User: An aspartate sits in a loop beside the strands that a nanobody covers on my target, a PadR family transcriptional regulator from Coprococcus catus.

The target sequence is: MNKNEEAMITKLKRSTTEVLLLSLLSQKDMYGYQLTAEMKQQSNGLCNYNETTFYPILNRLLNQNMISMTRMITDQQRVRVYYHLEESGKEYYEDLKRACRLYMTTIDKILSSTEVNNNEPFN

The starting nanobody is: QVQLQESGGGLVQAGGSLRLSCAASGNISSNSAFGWYRQAPGKEREFVAAIMRGGTTEYADSVKGRFTISRDNAKNTVYLQMNSLKPEDTAVYYCASLTRSYWGQGTQVTVSS

The predicted pose of the binder on its target:
Amino acid sequence: MNKNEEAMITKLKRSTTEVLLLSLLSQKDMYGYQLTAEMKQQSNGLCNYNETTFYPILNRLLNQNMISMTRMITDQQRVRVYYHLEESGKEYYEDLKRACRLYMTTIDKILSSTEVNNNEPFN
Amino acid sequence: QVQLQESGGGLVQAGGSLRLSCAASGNISSNSAFGWYRQAPGKEREFVAAIMRGGTTEYADSVKGRFTISRDNAKNTVYLQMNSLKPEDTAVYYCASLTRSYWGQGTQVTVSS
């Protein structure tokens, strides 16, 4: 992948981080490291974020009551923070998903159009 | 008023099985996150298993493959199925509401060699 292709993918990743994060949480409750691991796995490595990329988004969603968190002590006295998608967050996710799908379908149609000769036969 | 009540503990030989129950009542929702913790004499309470609001489960490494946490929302009850028990599993087992930070009274599990 050349520099121009990488730059385009970087811009697309930045603009879609929130809807993809919500998509992960719509599947199950997850903690921070699990979110990065699942994003990488489900994108076949294309979306390789670190946790610091997610934290501003998670904090905003928490402040808006669209997600909630549960703290627990796990093995080795580690604290894990699980995030849960609330009903208002599910509604928000569905809105973003619909808009994202509409836009991507539209772009795909534009990019797939061809300028070859379109002489259709007449009866 | 007791809001979390454990039951199902007892004495069992190594290799045996037990099923612990935790009945939730009062203001504790069955859709809350719950955990099982255990404490052996002279040791600190340690994590065993948890079930999140969305159904995601977590286990301590020492119990993976042997213990299964589950819930029955209709009965407002959380379970811990313990198979292939070892003497090292001997402890008082506590149910906890991770959302509300409530603890049960504990149930004794004793595994004889």
């Amino acid at each position: 992948m050349n520099k121009n292709e990488e730059a385009m993918i970087t811009k697309l990743k930045r603009s879609t981080t929130e809807v993809l994060l919500l998509s992960l949480l719509s599947q199950k409750d997850m903690y921070g490291y699990q979110l990065t691991a699942e994003m990488k796995q489900q994108s076949n490595g294309l979306c390789n974020y670190n946790e610091t990329t997610f934290y501003p988004i998670l904090n905003r969603l928490l402040n808006q009551n669209m997600i909630s968190m549960t703290r627990m002590i796990t093995d080795q006295q580690r604290v894990r923070v699980y995030y849960h998608l609330e009903e208002s967050g599910k509604e928000y996710y569905e809105d973003l998903k619909r808009a994202c799908r509409l836009y991507m379908t539209t772009i795909d149609k534009i990019l797939s159009s061809t300028e070859v000769n379109n002489n259709e036969p007449f009866n | 008023q007791v809001q979390l009540q454990e039951s199902g503990g007892g004495l069992v030989q190594a290799g045996g099985s037990l099923r612990l129950s935790c009945a939730a009542s009062g203001n504790i929702s069955s859709n809350s996150a719950f955990g099982w913790y255990r404490q052996a004499p002279g040791k600190e309470r340690e994590f065993v298993a948890a079930i999140m609001r969305g159904g995601t489960t977590e286990y301590a490494d020492s119990v993976k493959g042997r213990f299964t946490i589950s819930r029955d929302n209709a009965k407002n009850t959380v379970y811990l199925q313990m198979n292939s028990l070892k003497p090292e599993d001997t402890a008082v087992y506590y149910c906890a509401s991770l959302t509300r930070s409530y603890w049960g009274q504990g149930t004794q599990v004793t595994v004889s060699s």

How do they meet?

Advisor: Numbering sequentially along each chain, with no antibody scheme, that aspartate is target Asp29, and it faces the binder's CDR2. Binder Phe47, Ala50, Met52 and Leu98 gather around target Met72 on the strands. All structures and outcomes here come from prediction rather than measurement, so real binding may differ.

User: Binder Thr56 hydrogen-bonds to the backbone of target Asp29. Quick sanity check on T56K: predicted gain, loss, or wash?

Advisor: A large loss. The model cannot place this mutant reliably, so its contacts are unknown. A long, positive lysine may fit poorly near target Lys28. The starting design remains the running best.

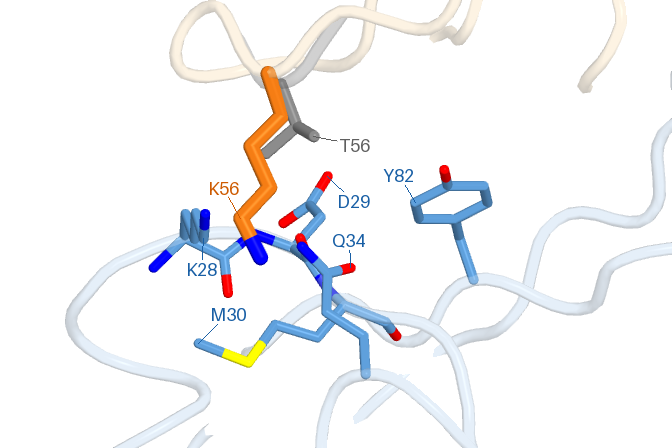
T56K overlaid on the earlier pose near target Lys28 and Asp29, with the old side chain gray, the new one orange and target residues blue. Throughout, dashed lines are the polar contacts of just the one model drawn; a bond that most other predictions lack is treated as absent in the text.

User: Binder Leu98, in CDR3, rests against target Met72. In the computational model, does L98V tighten or loosen the complex?

Advisor: It loosens the modelled complex, so Leu98 stays. Valine still touches Met72 and adds a backbone hydrogen bond with target Ile73, but binder Arg53 loses its backbone bond to target Asp29. The shorter side chain may shift the binder at CDR2's expense.

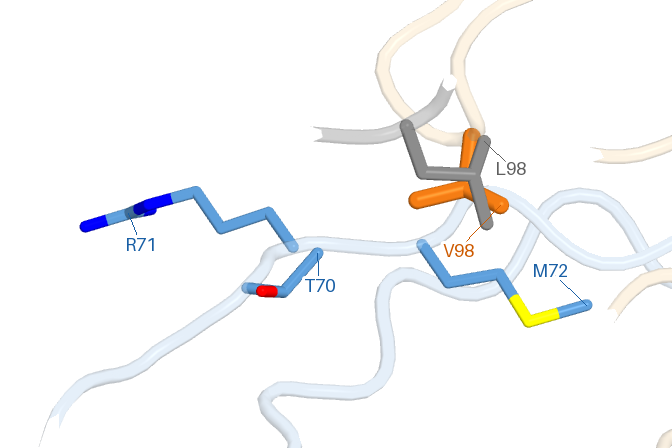
L98V beside target Thr70, Arg71 and Met72.

User: Binder Gly54 bonds to target Asp29 through its backbone. What happens to predicted binding if we go with G54E?

Advisor: It gets weaker, and the replacement is dropped. Glutamate contacts target Lys28 and Asp29 and bonds to the latter's backbone, while binder Thr56 loses its own bond there. Placing a negative charge beside Asp29 is a likely cost.

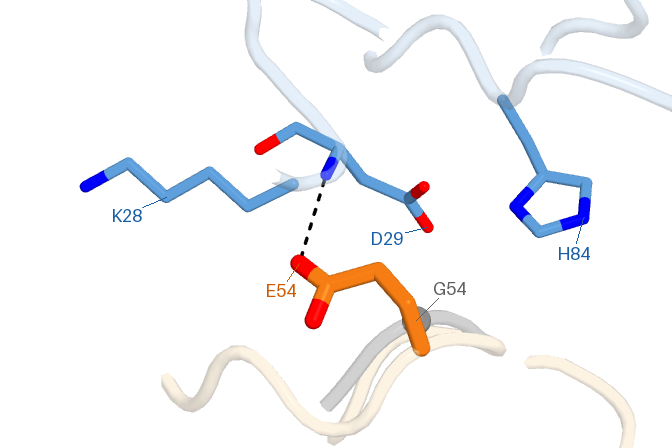
G54E with target Lys28, Asp29 and His84.

User: Binder Thr99, in CDR3, only grazes target Thr70. Is T99N predicted to be harmful or helpful to the complex?

Advisor: Helpful, and this mutant becomes the running best. Asparagine hydrogen-bonds to Thr70, probably because its amide reaches farther than threonine's hydroxyl.

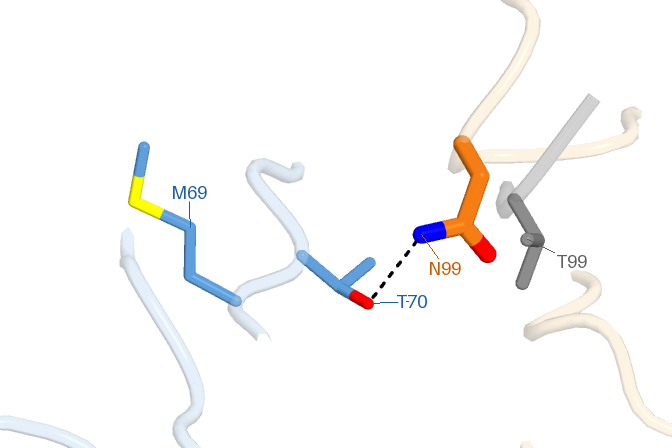
T99N beside target Met69 and Thr70.

User: Binder Thr56 bonds to the target's Asp29 backbone, Glu58 forms a salt bridge with target Arg80 and a hydrogen bond with Tyr82, and Arg100 has no stable contact. Does T56N/E58I/R100D improve predicted binding?

Advisor: Yes, and all three replacements carry forward. Asn56 keeps the backbone bond and also touches target Lys28. Ile58 gives up the polar links and lies against Tyr82, Asp100 has no steady partner, and binder Met52 gains contact with target Thr70. A nonpolar side chain may suit the tyrosine ring, but the credit cannot be divided.

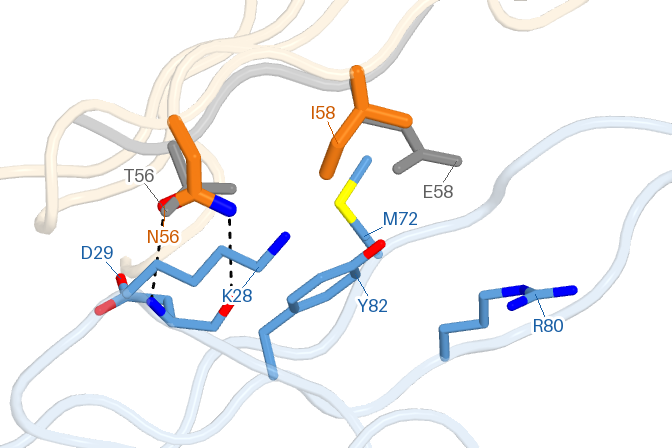
T56N and E58I with target Lys28, Asp29, Arg80 and Tyr82.

User: Binder Asn99 now bonds to target Thr70. Suppose N99S were present. Would the model make this a poorer binder?

Advisor: No, about as good as before, and the running best keeps asparagine. Serine only brushes Thr70, so the hydrogen bond seems dispensable here and may not fully explain asparagine's earlier advantage over threonine.

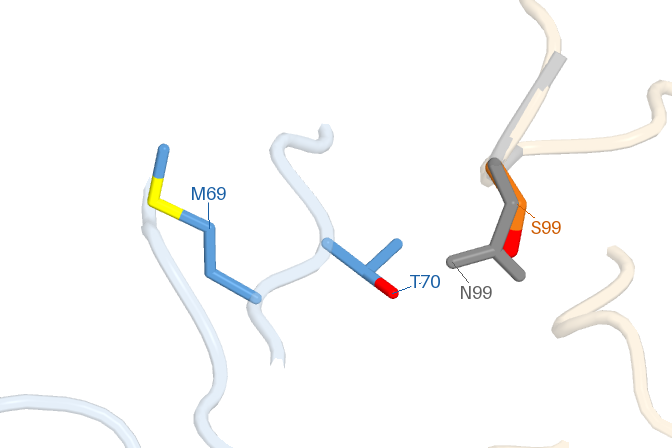
N99S next to target Met69 and Thr70.

User: Binder Met52 touches target Asp29, Thr70, Met72 and Tyr82. Binder Arg53 bonds to target Asp29 and Ser68, rests on His84 and forms a salt bridge with Glu86. Binder Gly54 and Asn99 bond to Asp29 and Thr70 respectively. Is M52Y/R53Y/G54S/N99Y a predicted gain, loss, or wash?

Advisor: A large loss, with no trustworthy binding arrangement, so none is kept. The aromatic rings may crowd the interface, and tyrosine cannot replace arginine's salt bridge, but no single cause is isolated.

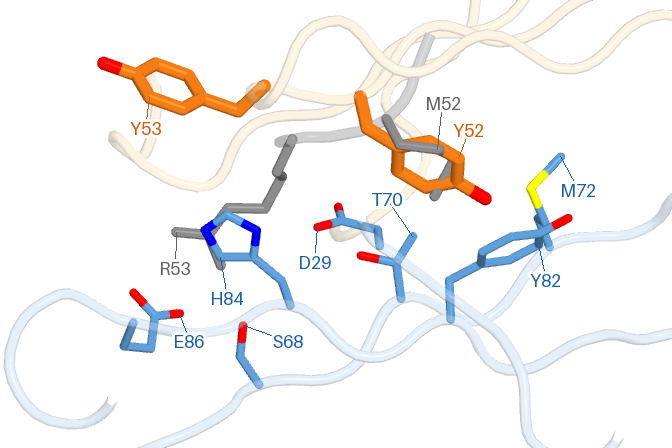
M52Y and R53Y overlaid on the earlier pose near target Asp29, Tyr82, His84 and Glu86.

User: Binder Gly54 still offers only its backbone to target Asp29. Does G54A tighten or loosen the modelled complex?

Advisor: It tightens it, giving a new running best. Alanine preserves the backbone bond and adds packing against target Lys28 and Asp29. A methyl group apparently fills that space without glutamate's charge or bulk.

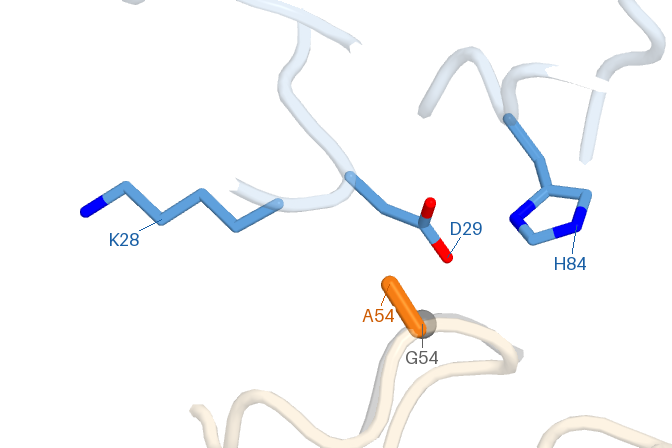
G54A with target Lys28, Asp29 and His84.

User: Binder Ser29 and Ala33 in CDR1 and Ser101 in CDR3 make no lasting contact, while Met52 touches target Asp29, Thr70, Met72 and Tyr82. What happens to predicted binding with S29P/A33V/M52L/S101D?

Advisor: It improves, and all four join the running best. Val33 reaches target Thr70, while Leu52 keeps only Asp29 and Tyr82. Binder Pro29 and Asp101 have no stable contacts, and binder Ala50 eases away from target Met72. Valine and leucine may share the surface better than methionine covers it alone, though neither is tested separately.

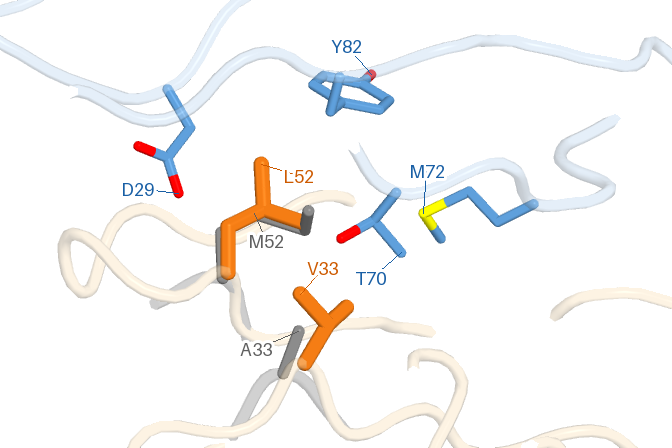
A33V and M52L with target Asp29, Thr70, Met72 and Tyr82.

User: Binder Val33 touches target Thr70, Leu52 meets Asp29 and Tyr82, and Ile58 also lies on Tyr82. Is V33M/L52I/I58N harmful or helpful in the prediction?

Advisor: Very harmful, and it is discarded. The model finds no dependable placement. Changing both the branching at 52 and the polarity at 58 could spoil the packing around Tyr82, and methionine may be too long at 33.

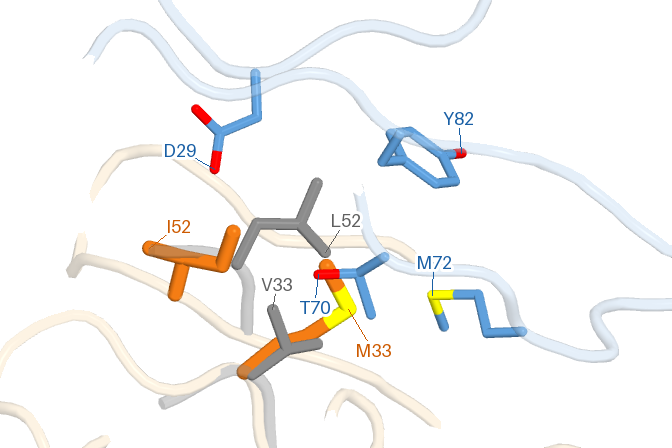
V33M and L52I overlaid on the earlier pose near target Asp29, Thr70 and Tyr82.

User: Binder Ala50 skims target Met72, Leu52 meets Asp29 and Tyr82, Arg53 links Asp29, Ser68, His84 and Glu86, and Asn99 bonds to Thr70. Does A50L/L52R/R53K/N99G improve predicted binding?

Advisor: No, it makes it much worse, leaving the docking uncertain and the running best unchanged. Arginine at 52 may put charge where packing is needed, and lysine at 53 lacks arginine's broad hydrogen-bonding end. The other replacements could also contribute.

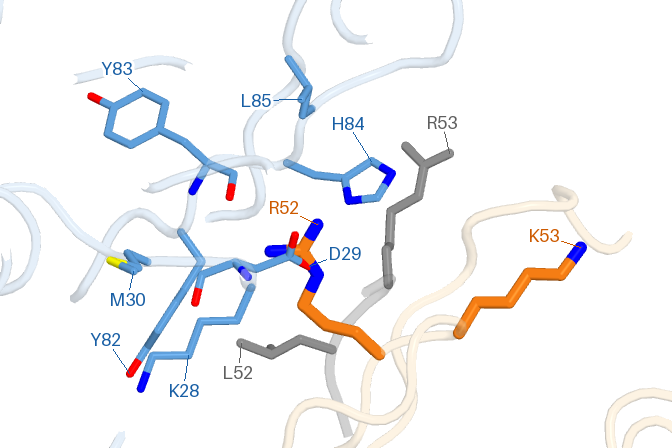
L52R and R53K overlaid on the earlier pose near target Asp29, Tyr82 and His84.

User: Binder Leu52 and Ile58 share target Tyr82, Ala54 sits against Lys28 and Asp29, and Leu98 touches Met72. Suppose L52I/A54E/I58S/L98F were present. Would predicted binding be poorer?

Advisor: Yes, far poorer, so the mutant is set aside. No convincing complex emerges. Glutamate at 54 is already unfavorable as a single replacement, and disturbed packing around Tyr82 and Met72 may add to that.

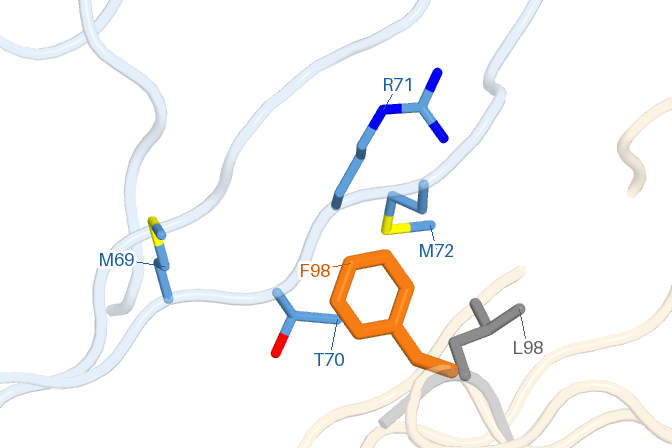
L98F overlaid on the earlier pose near target Thr70, Arg71 and Met72.

User: Binder Ala50 lies just within reach of target Met72, Arg53 pairs with Glu86, and both Arg53 and Ala54 bond to Asp29 through their backbones. A quick check on A50M/R53E/A54P: predicted gain, loss, or wash?

Advisor: A large loss, with no reliable structure, and nothing carries forward. Glutamate at 53 would face the like charge of Glu86, and proline has no backbone NH to offer Asp29. Either could matter, as could the bulk at 50.

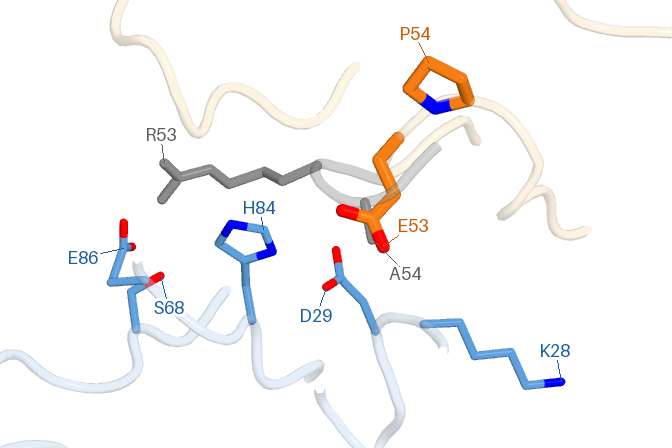
R53E and A54P overlaid on the earlier pose near target Asp29, Ser68, His84 and Glu86.

User: Binder Leu52 lies against target Asp29 and Tyr82. In the model, does L52K alone tighten or loosen the complex?

Advisor: It loosens it greatly, and the binder's position becomes uncertain. Leucine stays. Although lysine might seem a natural partner for Asp29, this spot appears to favor nonpolar packing, as methionine and leucine provide.

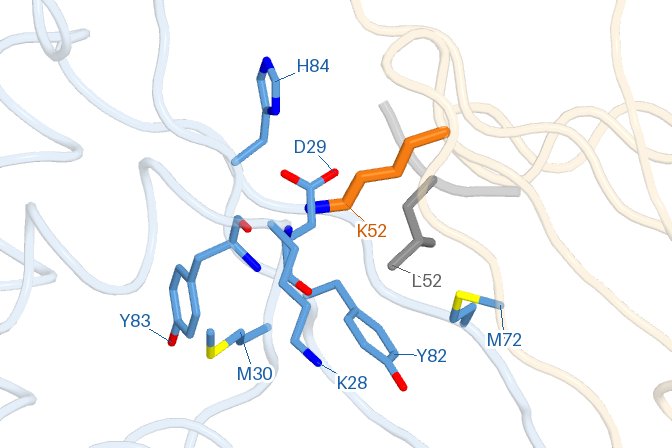
L52K overlaid on the earlier pose near target Asp29, Met72 and Tyr82.

User: Binder Leu52 and Ile58 touch target Tyr82, and Arg53 spans Asp29, Ser68, His84 and Glu86. What happens to predicted binding if we go with L52Y/R53Y/I58V?

Advisor: It gets much weaker, and the running best stands. No contacts can be read with confidence. The earlier mutant with tyrosines at 52 and 53 fares similarly, casting suspicion on that pair without clearing valine.

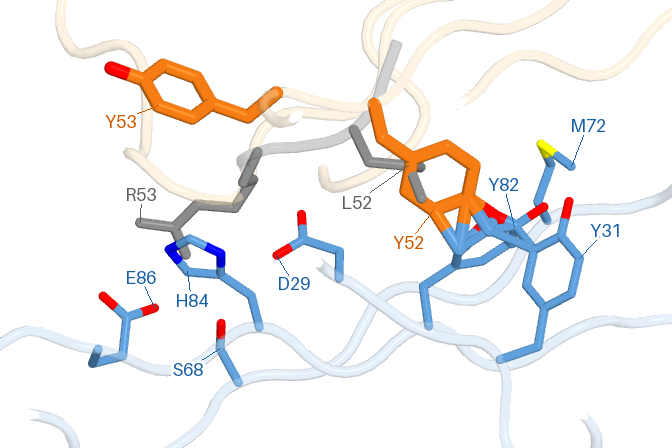
L52Y and R53Y with target Asp29, Tyr82, His84 and Glu86.

User: Binder Asn56 touches target Lys28 and bonds to the Asp29 backbone, Leu98 rests on Met72, and Asn99 bonds to Thr70. Is N56P/L98A/N99S predicted to harm or help?

Advisor: It harms considerably and is not kept. Pro56 retains Lys28 but loses the hydrogen bond, Ala98 leaves Met72, and Ser99 only grazes Thr70. Binder Phe47 also loses Met72, though Ala50 gains it, and Ala54 stops packing on the target loop despite a new backbone bond. Since N99S alone is about neutral, the other two replacements are likelier causes.

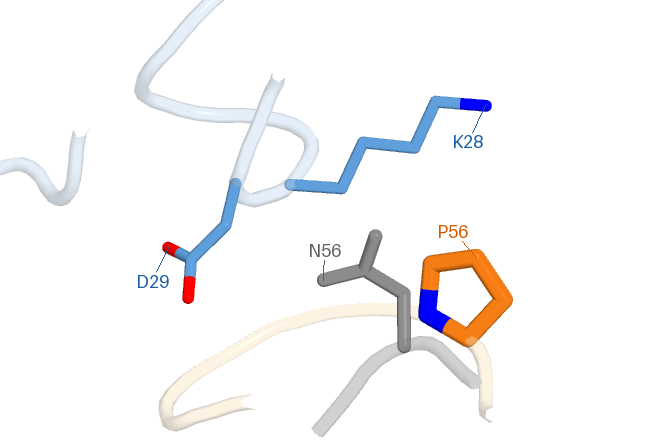
N56P beside target Lys28 and Asp29.

User: Binder Ile58 leans on target Tyr82. Does I58W improve predicted binding?

Advisor: No, it makes it far worse, so isoleucine remains. The model settles on no credible arrangement. Tryptophan is probably too bulky for a position that accommodates glutamate and isoleucine.

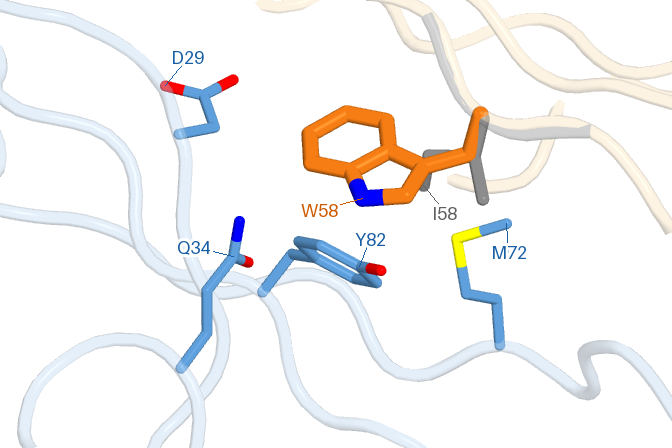
I58W overlaid on the earlier pose near target Met72 and Tyr82.

User: Binder Leu52 meets target Asp29 and Tyr82, Arg53 reaches Ser68, His84 and Glu86, and Ala54 touches Lys28 and Asp29. Suppose L52A/R53L/A54R were present. Would the model make this a poorer binder?

Advisor: Yes, much poorer, with no dependable placement, and the running best is unchanged. Alanine likely leaves a gap at 52, leucine cannot form the salt bridge at 53, and arginine may crowd 54. Their separate effects are unknown.

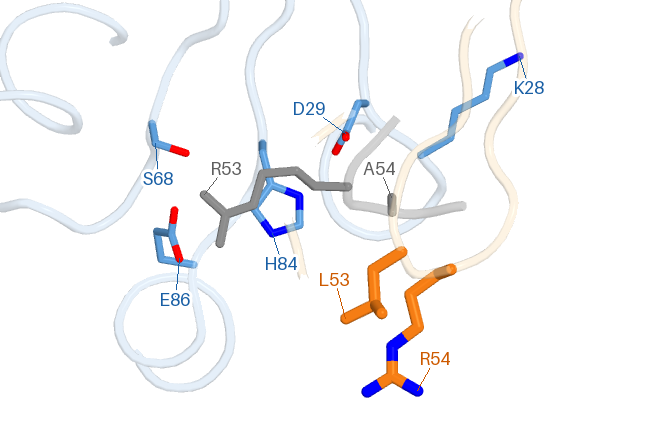
R53L and A54R overlaid on the earlier pose near target Lys28, Asp29, His84 and Glu86.

User: Which design is best overall?

Advisor: The one carrying S29P/A33V/M52L/G54A/T56N/E58I/T99N/R100D/S101D. It is predicted to bind far better than the start, with a confidently modelled interface.

Its sequence is: QVQLQESGGGLVQAGGSLRLSCAASGNIPSNSVFGWYRQAPGKEREFVAAILRAGNTIYADSVKGRFTISRDNAKNTVYLQMNSLKPEDTAVYYCASLNDDYWGQGTQVTVSS

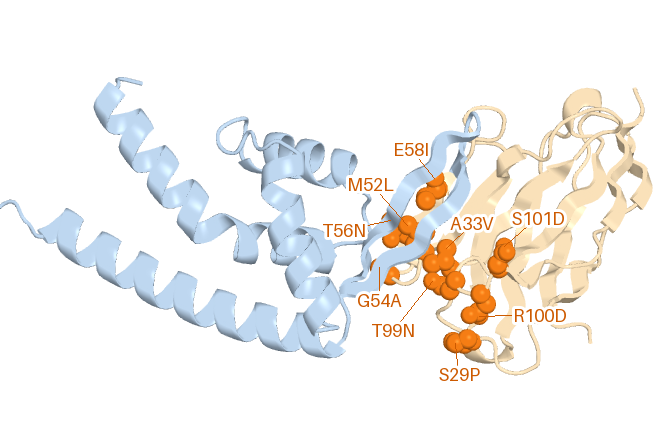
The final complex, with the target pale blue, the binder pale orange and side chains that differ from the start as orange spheres.

User: What does this target want from a binder?

Advisor: The predictions favor a CDR2 fitted closely to the target's Asp29 loop: leucine at 52, a small alanine at 54, and a short polar residue such as asparagine at 56. Arginine at 53 links target Asp29, Ser68, His84 and Glu86. Every mutant lacking it fares much worse, though it is never replaced alone.

On the strands, the predictions favor medium-sized nonpolar side chains, with binder Val33 on target Thr70, Ile58 on Tyr82 and Leu98 on Met72. Asparagine and serine do about equally well at 99. The unchanged framework contributes too, with binder Phe47 against target Met72 and Thr74, and Tyr37 bonding to the Ile73 backbone.

The clearest things to avoid, each predicted to weaken binding alone, are lysine at 52 or 56, glutamate at 54, tryptophan at 58 and valine at 98.